User: The target is a bacterial BrnT family toxin.

Target sequence: MSIAVEGFDWEEGNETKCQKHGVTLEEIEGFFQTQIYVAPDIKHSQDEDRFLAVGRLPSGRPLFVAFTLRNNLIRPISARYMHEKEAQQYEQISPQNDQ

Starting minibinder sequence: QNNMSINVIYDGPEEIDESLSPAAQLRALASRAALRVFASLAKVRKEEGDDDDPDLGDALDFLLDFAEALAQ

Here is the predicted structure of the unmutated complex.
Amino acid sequence: MSIAVEGFDWEEGNETKCQKHGVTLEEIEGFFQTQIYVAPDIKHSQDEDRFLAVGRLPSGRPLFVAFTLRNNLIRPISARYMHEKEAQQYEQISPQNDQ
Amino acid sequence: QNNMSINVIYDGPEEIDESLSPAAQLRALASRAALRVFASLAKVRKEEGDDDDPDLGDALDFLLDFAEALAQ
């Protein structure tokens, strides 16, 4: 299922926070070009809808991303690579697609 | 260029009202597959005791509790 959006909402605050764990802005944008699992982040969605996403970078490396949608723009909030055990579990649940 | 989309993996047959905002469309996507994935990863994270980001950790903990409640 594809949901149309117009791009990304980057500001100094979320740019710094999203890269705190070593994930680049380019990687985060590339992550959203892949097929991802998304769930609502109900705990943090009091004022504005917030979502969690998991999926792989185009390189295949698995990632967690928290984001919101603001005026048809994706606003990433936080991102990190999966740790080793998380990545192993994710591979069992959603193995890499074949060619 | 305005040719962007969020490509969501989901296992439901539900039709989505495309006149809704993107946030509302994304919320309307109810996916047991996504919930199972998040709950499984949250359980692994808790078992490791590895917590490095409250924006992700708190949300994953909540989704684990929610998925367990749905199983009962």

Reply: The structures and binding effects described here, however plausible, are all computed predictions rather than measurements.

User: In the binder's strand, M4 makes a backbone hydrogen bond with target V5 and rests against V5, G7 and F8. Should M4V be considered a gain-of-binding variant?

Reply: No, it is predicted to be neutral. Valine keeps the hydrogen bond and all three neighbours, so methionine's extra length appears unnecessary. The starting design remains the current lead.

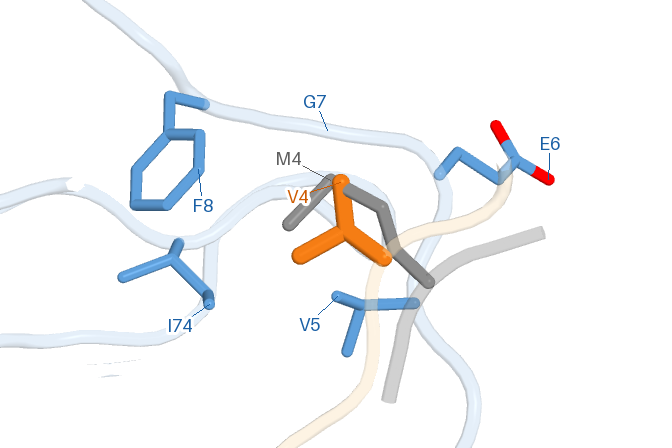
M4V beside target V5, G7 and F8, with the old side chain gray, the new one orange and target residues blue. The close-ups each come from a single predicted structure, whose polar contacts are dashed; only those that persist from model to model count as bonds in the text.

User: Binder R27, in the first helix, forms a salt bridge with target D49 and touches F51. Is complex formation favoured or disfavoured by R27V?

Reply: Neither, in the predictions, so the substitution is set aside. Valine still touches target F51 but cannot form the salt bridge, suggesting that this charge pair adds little overall.

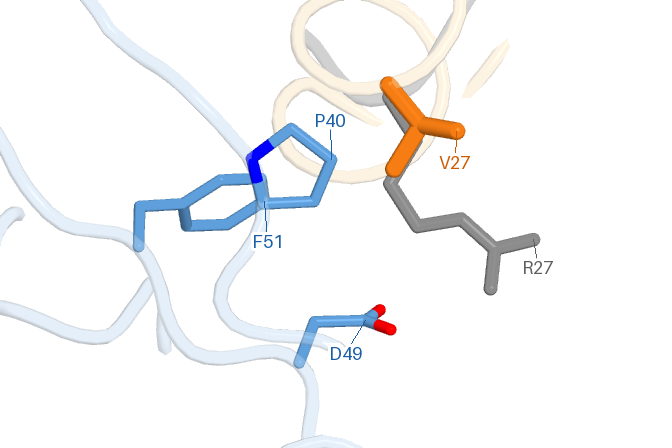
R27V with target P40, D49 and F51.

User: In the binder's third helix, L56 lies against target F64, A66 and R80. Could L56I boost binding?

Reply: Yes, a boost is predicted, and this variant becomes the current lead. Isoleucine keeps target F64 and trades A66 and R80 for L52 and A79. It is the same size as leucine but branches nearer the backbone, a shape that probably suits this largely hydrophobic patch better.

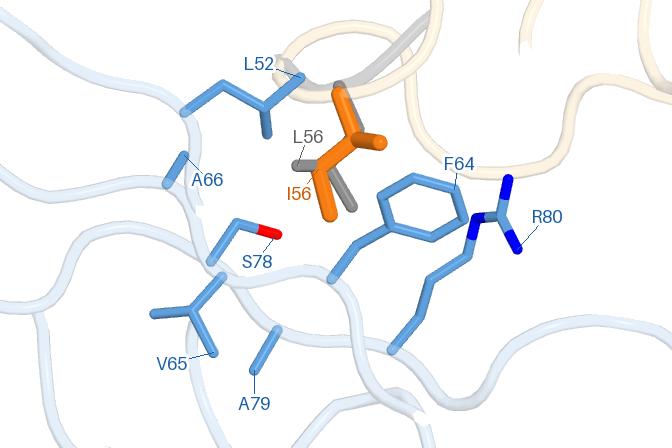
L56I among target L52, F64, A66, A79 and R80.

User: Back at binder M4, which contacts target V5, G7 and F8, does M4G leave affinity intact?

Reply: Yes, predicted affinity is intact, and the current lead stands. Glycine gives up the side-chain contacts yet retains the backbone hydrogen bond to target V5. With valine also tolerated, this position seems to contribute mainly through strand pairing.

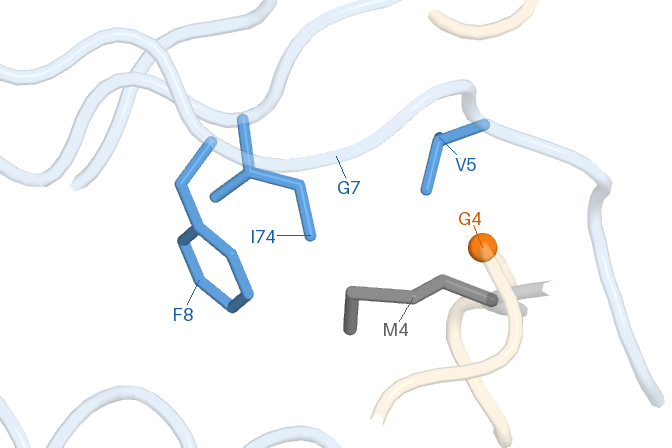
M4G near target V5, G7 and F8.

User: A23, in the binder's first helix, touches target L69. Should A23N count as a gain-of-binding variant?

Reply: No, modelled binding is about the same, so alanine stays. Asparagine also touches target L69, and its amide finds no hydrogen-bond partner on the target, which may be why it adds nothing.

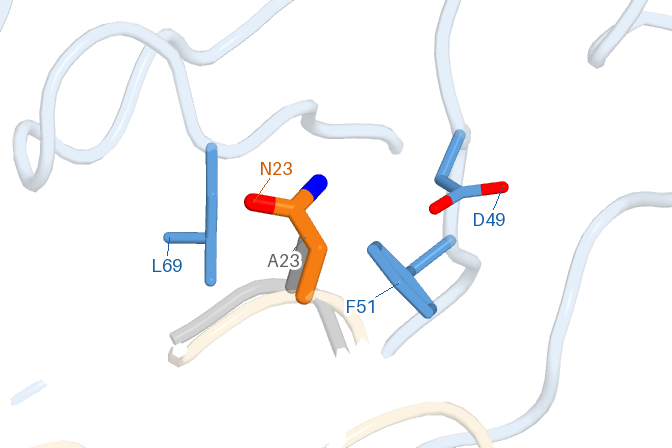
A23N with target D49, F51 and L69.

User: Binder L41, in the second helix, sits among target F64, M82, E86, Q89 and Y90. Does L41I favour or disfavour complex formation?

Reply: Neither; formation is expected to be unaffected, and leucine is retained. Isoleucine loses target Q89 but keeps the other four neighbours. This patch apparently accepts either branching pattern in a hydrophobic side chain of this size.

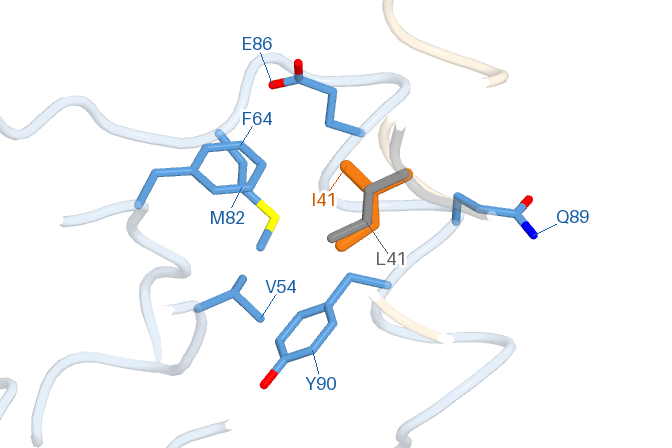
L41I among target F64, M82, E86, Q89 and Y90.

User: In the current lead, loop residue D50 only grazes target H83. Could D50Y strengthen the binder's hold?

Reply: Yes, stronger binding is predicted, and D50Y joins L56I in the current lead. Tyrosine lies against target H83, K85 and E86. Its broad ring probably covers surface that aspartate cannot, and removing a negative charge near target E86 may also help.

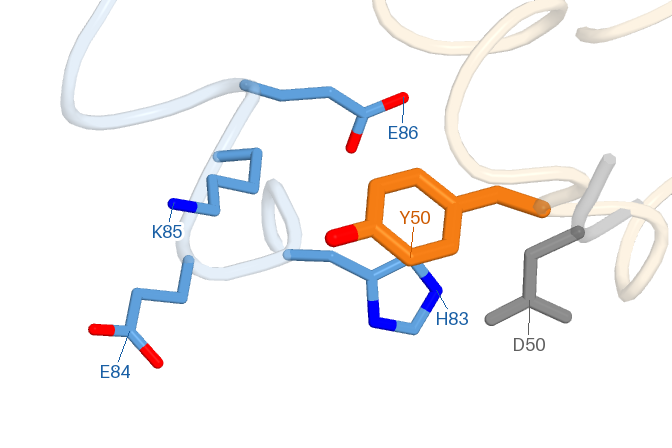
D50Y alongside target H83, K85 and E86.

User: A33, in the binder's second helix, makes only marginal contact with target Y37. Does A33R leave affinity unchanged?

Reply: No, predicted affinity actually increases, so A33R is carried forward. Arginine rests against target Y37 and hydrogen-bonds to it. The likely advantage is reach, since a long side chain with a polar tip can engage both the ring and the hydroxyl of a tyrosine.

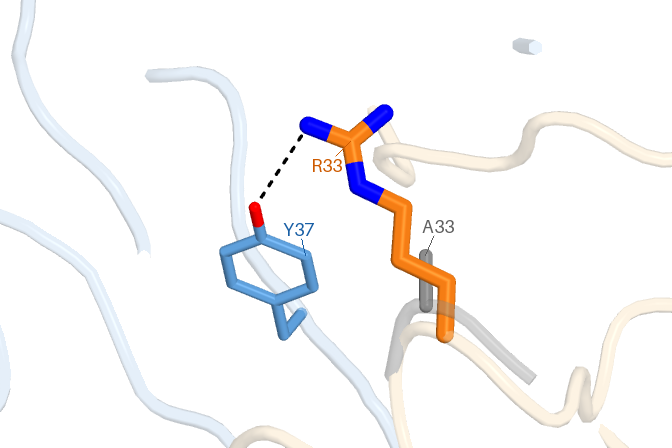
A33R next to target Y37.

User: Binder S5, in the strand, lightly brushes target S2, I3, A4, V5 and F32. Is S5T a gain-of-binding variant?

Reply: No, its computed effect is neutral, and it is not kept. Threonine makes firmer contact with target S2 and I3, but one added methyl group presumably buries too little surface to matter.

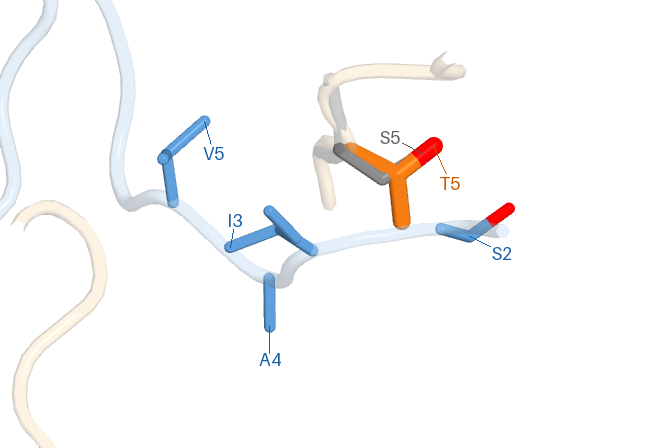
S5T beside target S2, I3, A4 and V5.

User: Binder I56 now contacts target L52, F64, A79 and R80. Is complex formation favoured or disfavoured by I56Q?

Reply: Disfavoured, according to the predictions, so isoleucine stays. Glutamine hydrogen-bonds to target S78 and R80 but loses L52, F64 and A79, and the salt bridge from binder D52 to target R80 disappears. The new polar bonds probably cannot repay the lost hydrophobic packing, partly because they replace bonds to water.

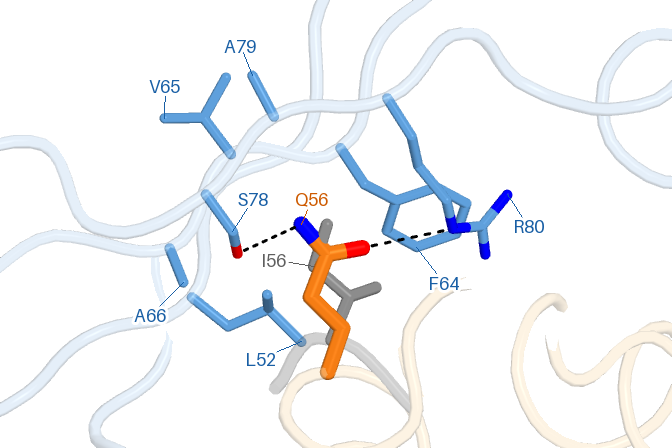
I56Q among target L52, F64, S78, A79 and R80.

User: E15, in a binder loop, scarcely reaches target M1. Could E15G boost binding?

Reply: No, binding is expected to stay level, leaving the current lead in place. Glycine has equally faint contact with target M1, so the glutamate side chain seems to contribute little.

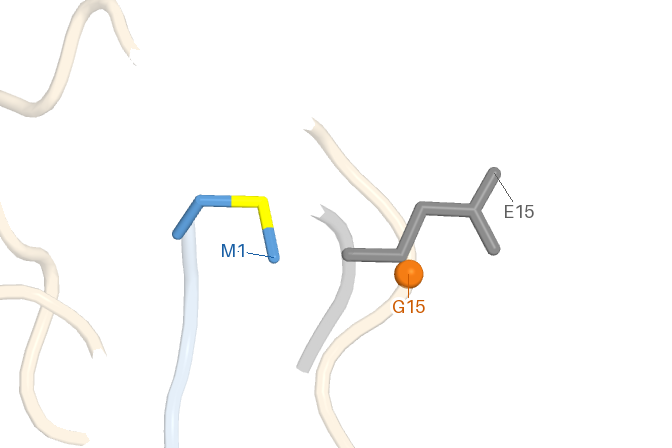
E15G near target M1.

User: Binder A30, in the loop between the first two helices, just skims target P40. Does A30F leave affinity as it is?

Reply: No, modelled affinity rises, and A30F enters the current lead. Phenylalanine settles against target A39 and P40. Aromatic rings often pack well against proline, and this one plausibly covers nonpolar surface beyond alanine's reach.

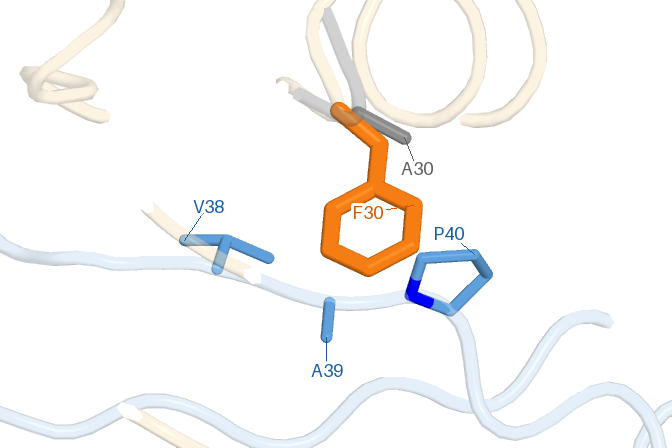
A30F with target V38, A39 and P40.

User: In the binder's strand, I6 pairs its backbone with target I3 and contacts V5 and I74. Should I6T be considered a gain-of-binding variant?

Reply: No, it is predicted to lose binding and is dropped. Threonine preserves the pairing and adds a hydrogen bond to the backbone of target F32, but loses V5 and I74. Hydrophobic contact appears to be worth more here than the extra bond.

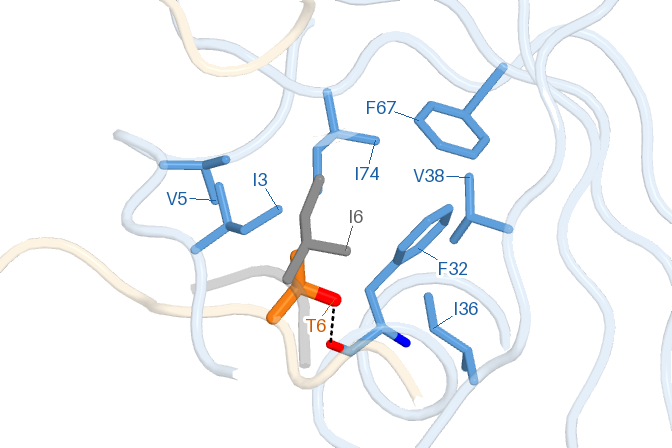
I6T among target I3, V5, F32 and I74.

User: S40, in the binder's second helix, hydrogen-bonds to target Q89. Does S40D favour or disfavour the complex?

Reply: Neither, as modelled, so serine remains. Aspartate still touches target Q89 but without the hydrogen bond, which suggests that the bond is dispensable.

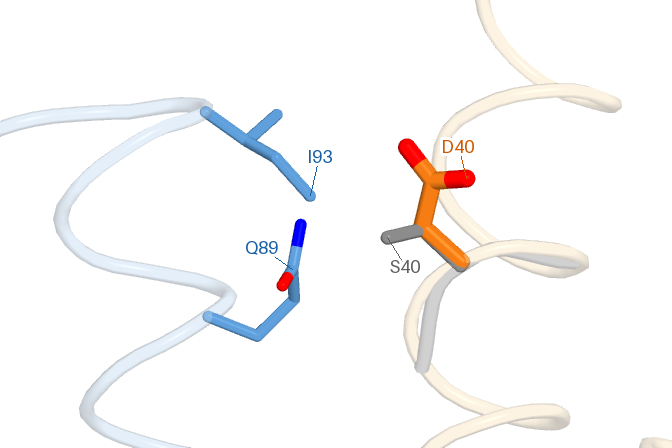
S40D beside target Q89 and I93.

User: Binder V8, in the strand, shares a backbone hydrogen bond with target M1. Could V8L tighten binding?

Reply: No, predicted binding holds level, and valine is kept. Leucine maintains that bond and adds contact with target V38. The contacts do not explain why this brings no benefit.

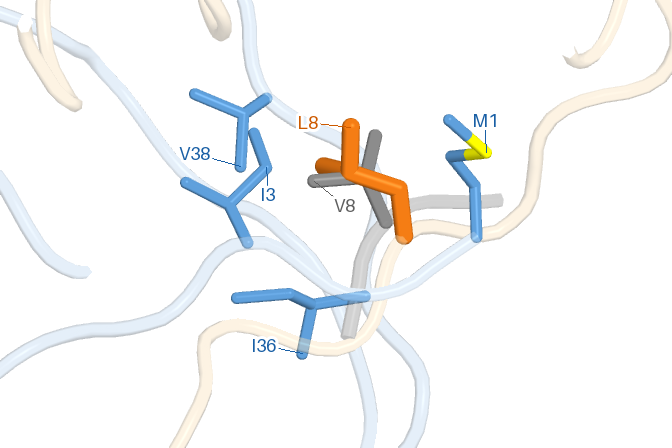
V8L with target M1, I3, I36 and V38.

User: L60, in the binder's third helix, leans on target L52 and F64. Does L60V leave affinity intact?

Reply: No, computed affinity drops, so the current lead keeps leucine. Valine touches the same two residues, though being shorter it may fit less snugly. The preceding binder loop also loses contacts, from Y50 to target K85 and from D52 and D53 to target H21, so part of the cost may be indirect.

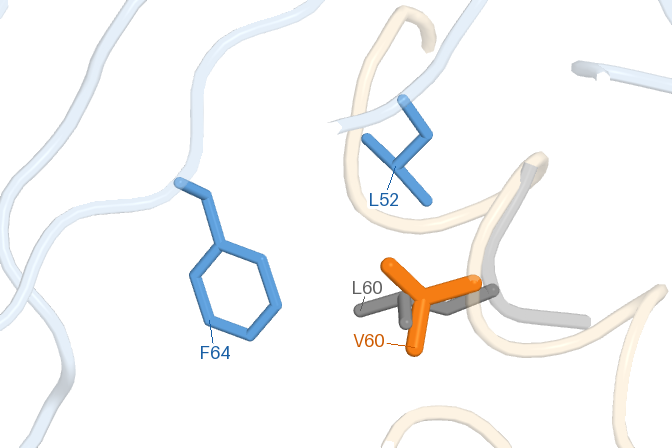
L60V against target L52 and F64.

User: Binder Y50 lies along target H83, K85 and E86. Does the reversion Y50D count as a gain-of-binding variant?

Reply: No, it loses binding in the predictions, and tyrosine stays. Aspartate contacts only target H83. This agrees with the earlier substitution here and supports the idea that covering target K85 and E86 is useful.

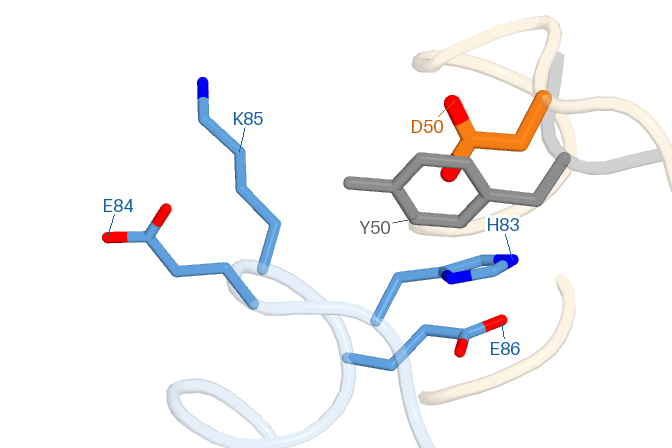
Y50D alongside target H83, K85 and E86.

User: Returning to binder E15 and its faint contact with target M1, is complex formation favoured or disfavoured by E15D?

Reply: Neither; predicted formation is unaffected, and the current lead stands. The shorter aspartate has no consistent target contact. Glutamate, glycine and aspartate all fare alike, as expected at the fringe of an interface.

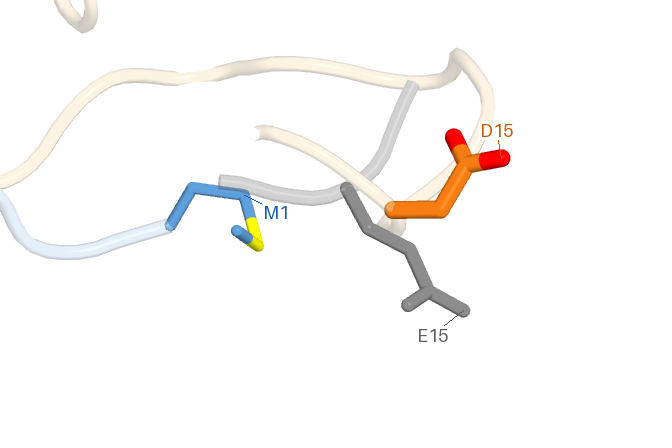
E15D near target M1.

User: Binder S40 still has its hydrogen bond to target Q89. Could S40M boost binding?

Reply: No, binding is expected to stay about the same, so S40M is not adopted. Methionine exchanges the hydrogen bond for contact with target I93. Since aspartate is tolerated too, probably neither interaction counts for much.

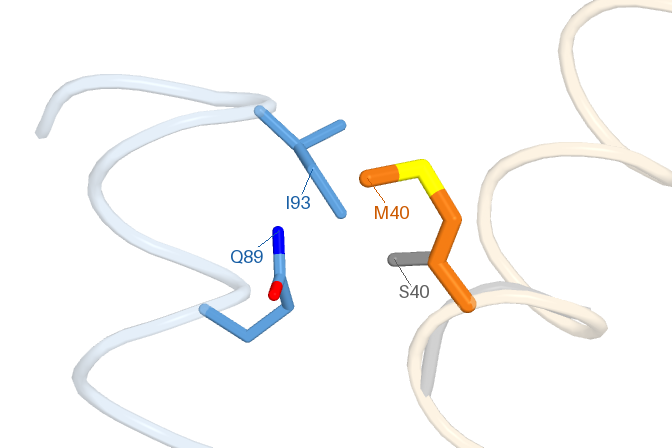
S40M beside target Q89 and I93.

User: Which design ranks best overall?

Reply: The variant with A30F+A33R+D50Y+L56I. It ranks far above the starting design in predicted binding, and its interface is modelled with confidence.

Final sequence: QNNMSINVIYDGPEEIDESLSPAAQLRALFSRRALRVFASLAKVRKEEGYDDDPDIGDALDFLLDFAEALAQ

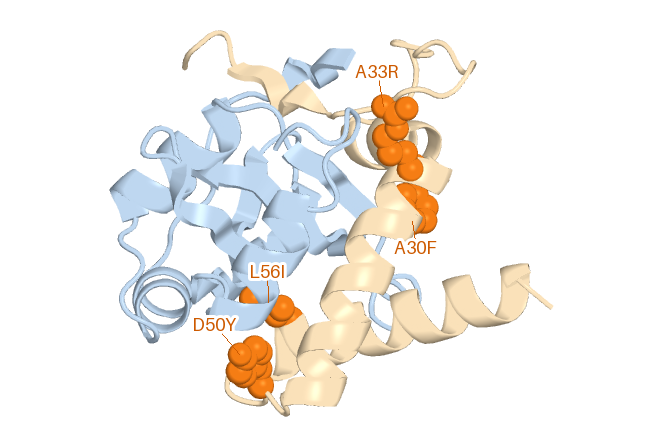
The whole final complex, with the target pale blue, the binder pale orange and the side chains of A30F+A33R+D50Y+L56I as orange spheres.

User: What does this target want from a binder?

Reply: The predictions favour well-fitted hydrophobic side chains against target L52 and F64. At binder position 56, isoleucine outranks both leucine and glutamine, while at 60 leucine outranks valine. Binder F38 and L41 make broad contacts on the same face, with isoleucine also accepted at 41. The binder's strand pairs with the target backbone and does better with hydrophobic I6 against target V5 and I74.

In the binder's loops, the predictions favour aromatic rings: F30 against target A39 and P40, and Y50 against target H83, K85 and E86. Arginine is favoured at binder position 33, although its contact with target Y37 does not appear in the final model, leaving the reason uncertain.

Binder L26 contacts a hydrophobic cluster including target F51 and F67, while binder D52 forms a salt bridge with target R80, and binder D55 with target K17 and R50. No variant tests these binder residues or F38, so their importance is inferred from contacts alone. Binder positions 4, 5, 8, 15, 23, 27 and 40 tolerate the substitutions tried without a predicted gain.

The predictions argue against shortening binder L60, returning position 50 to aspartate, or putting polar side chains at 6 and 56, even when they form new hydrogen bonds.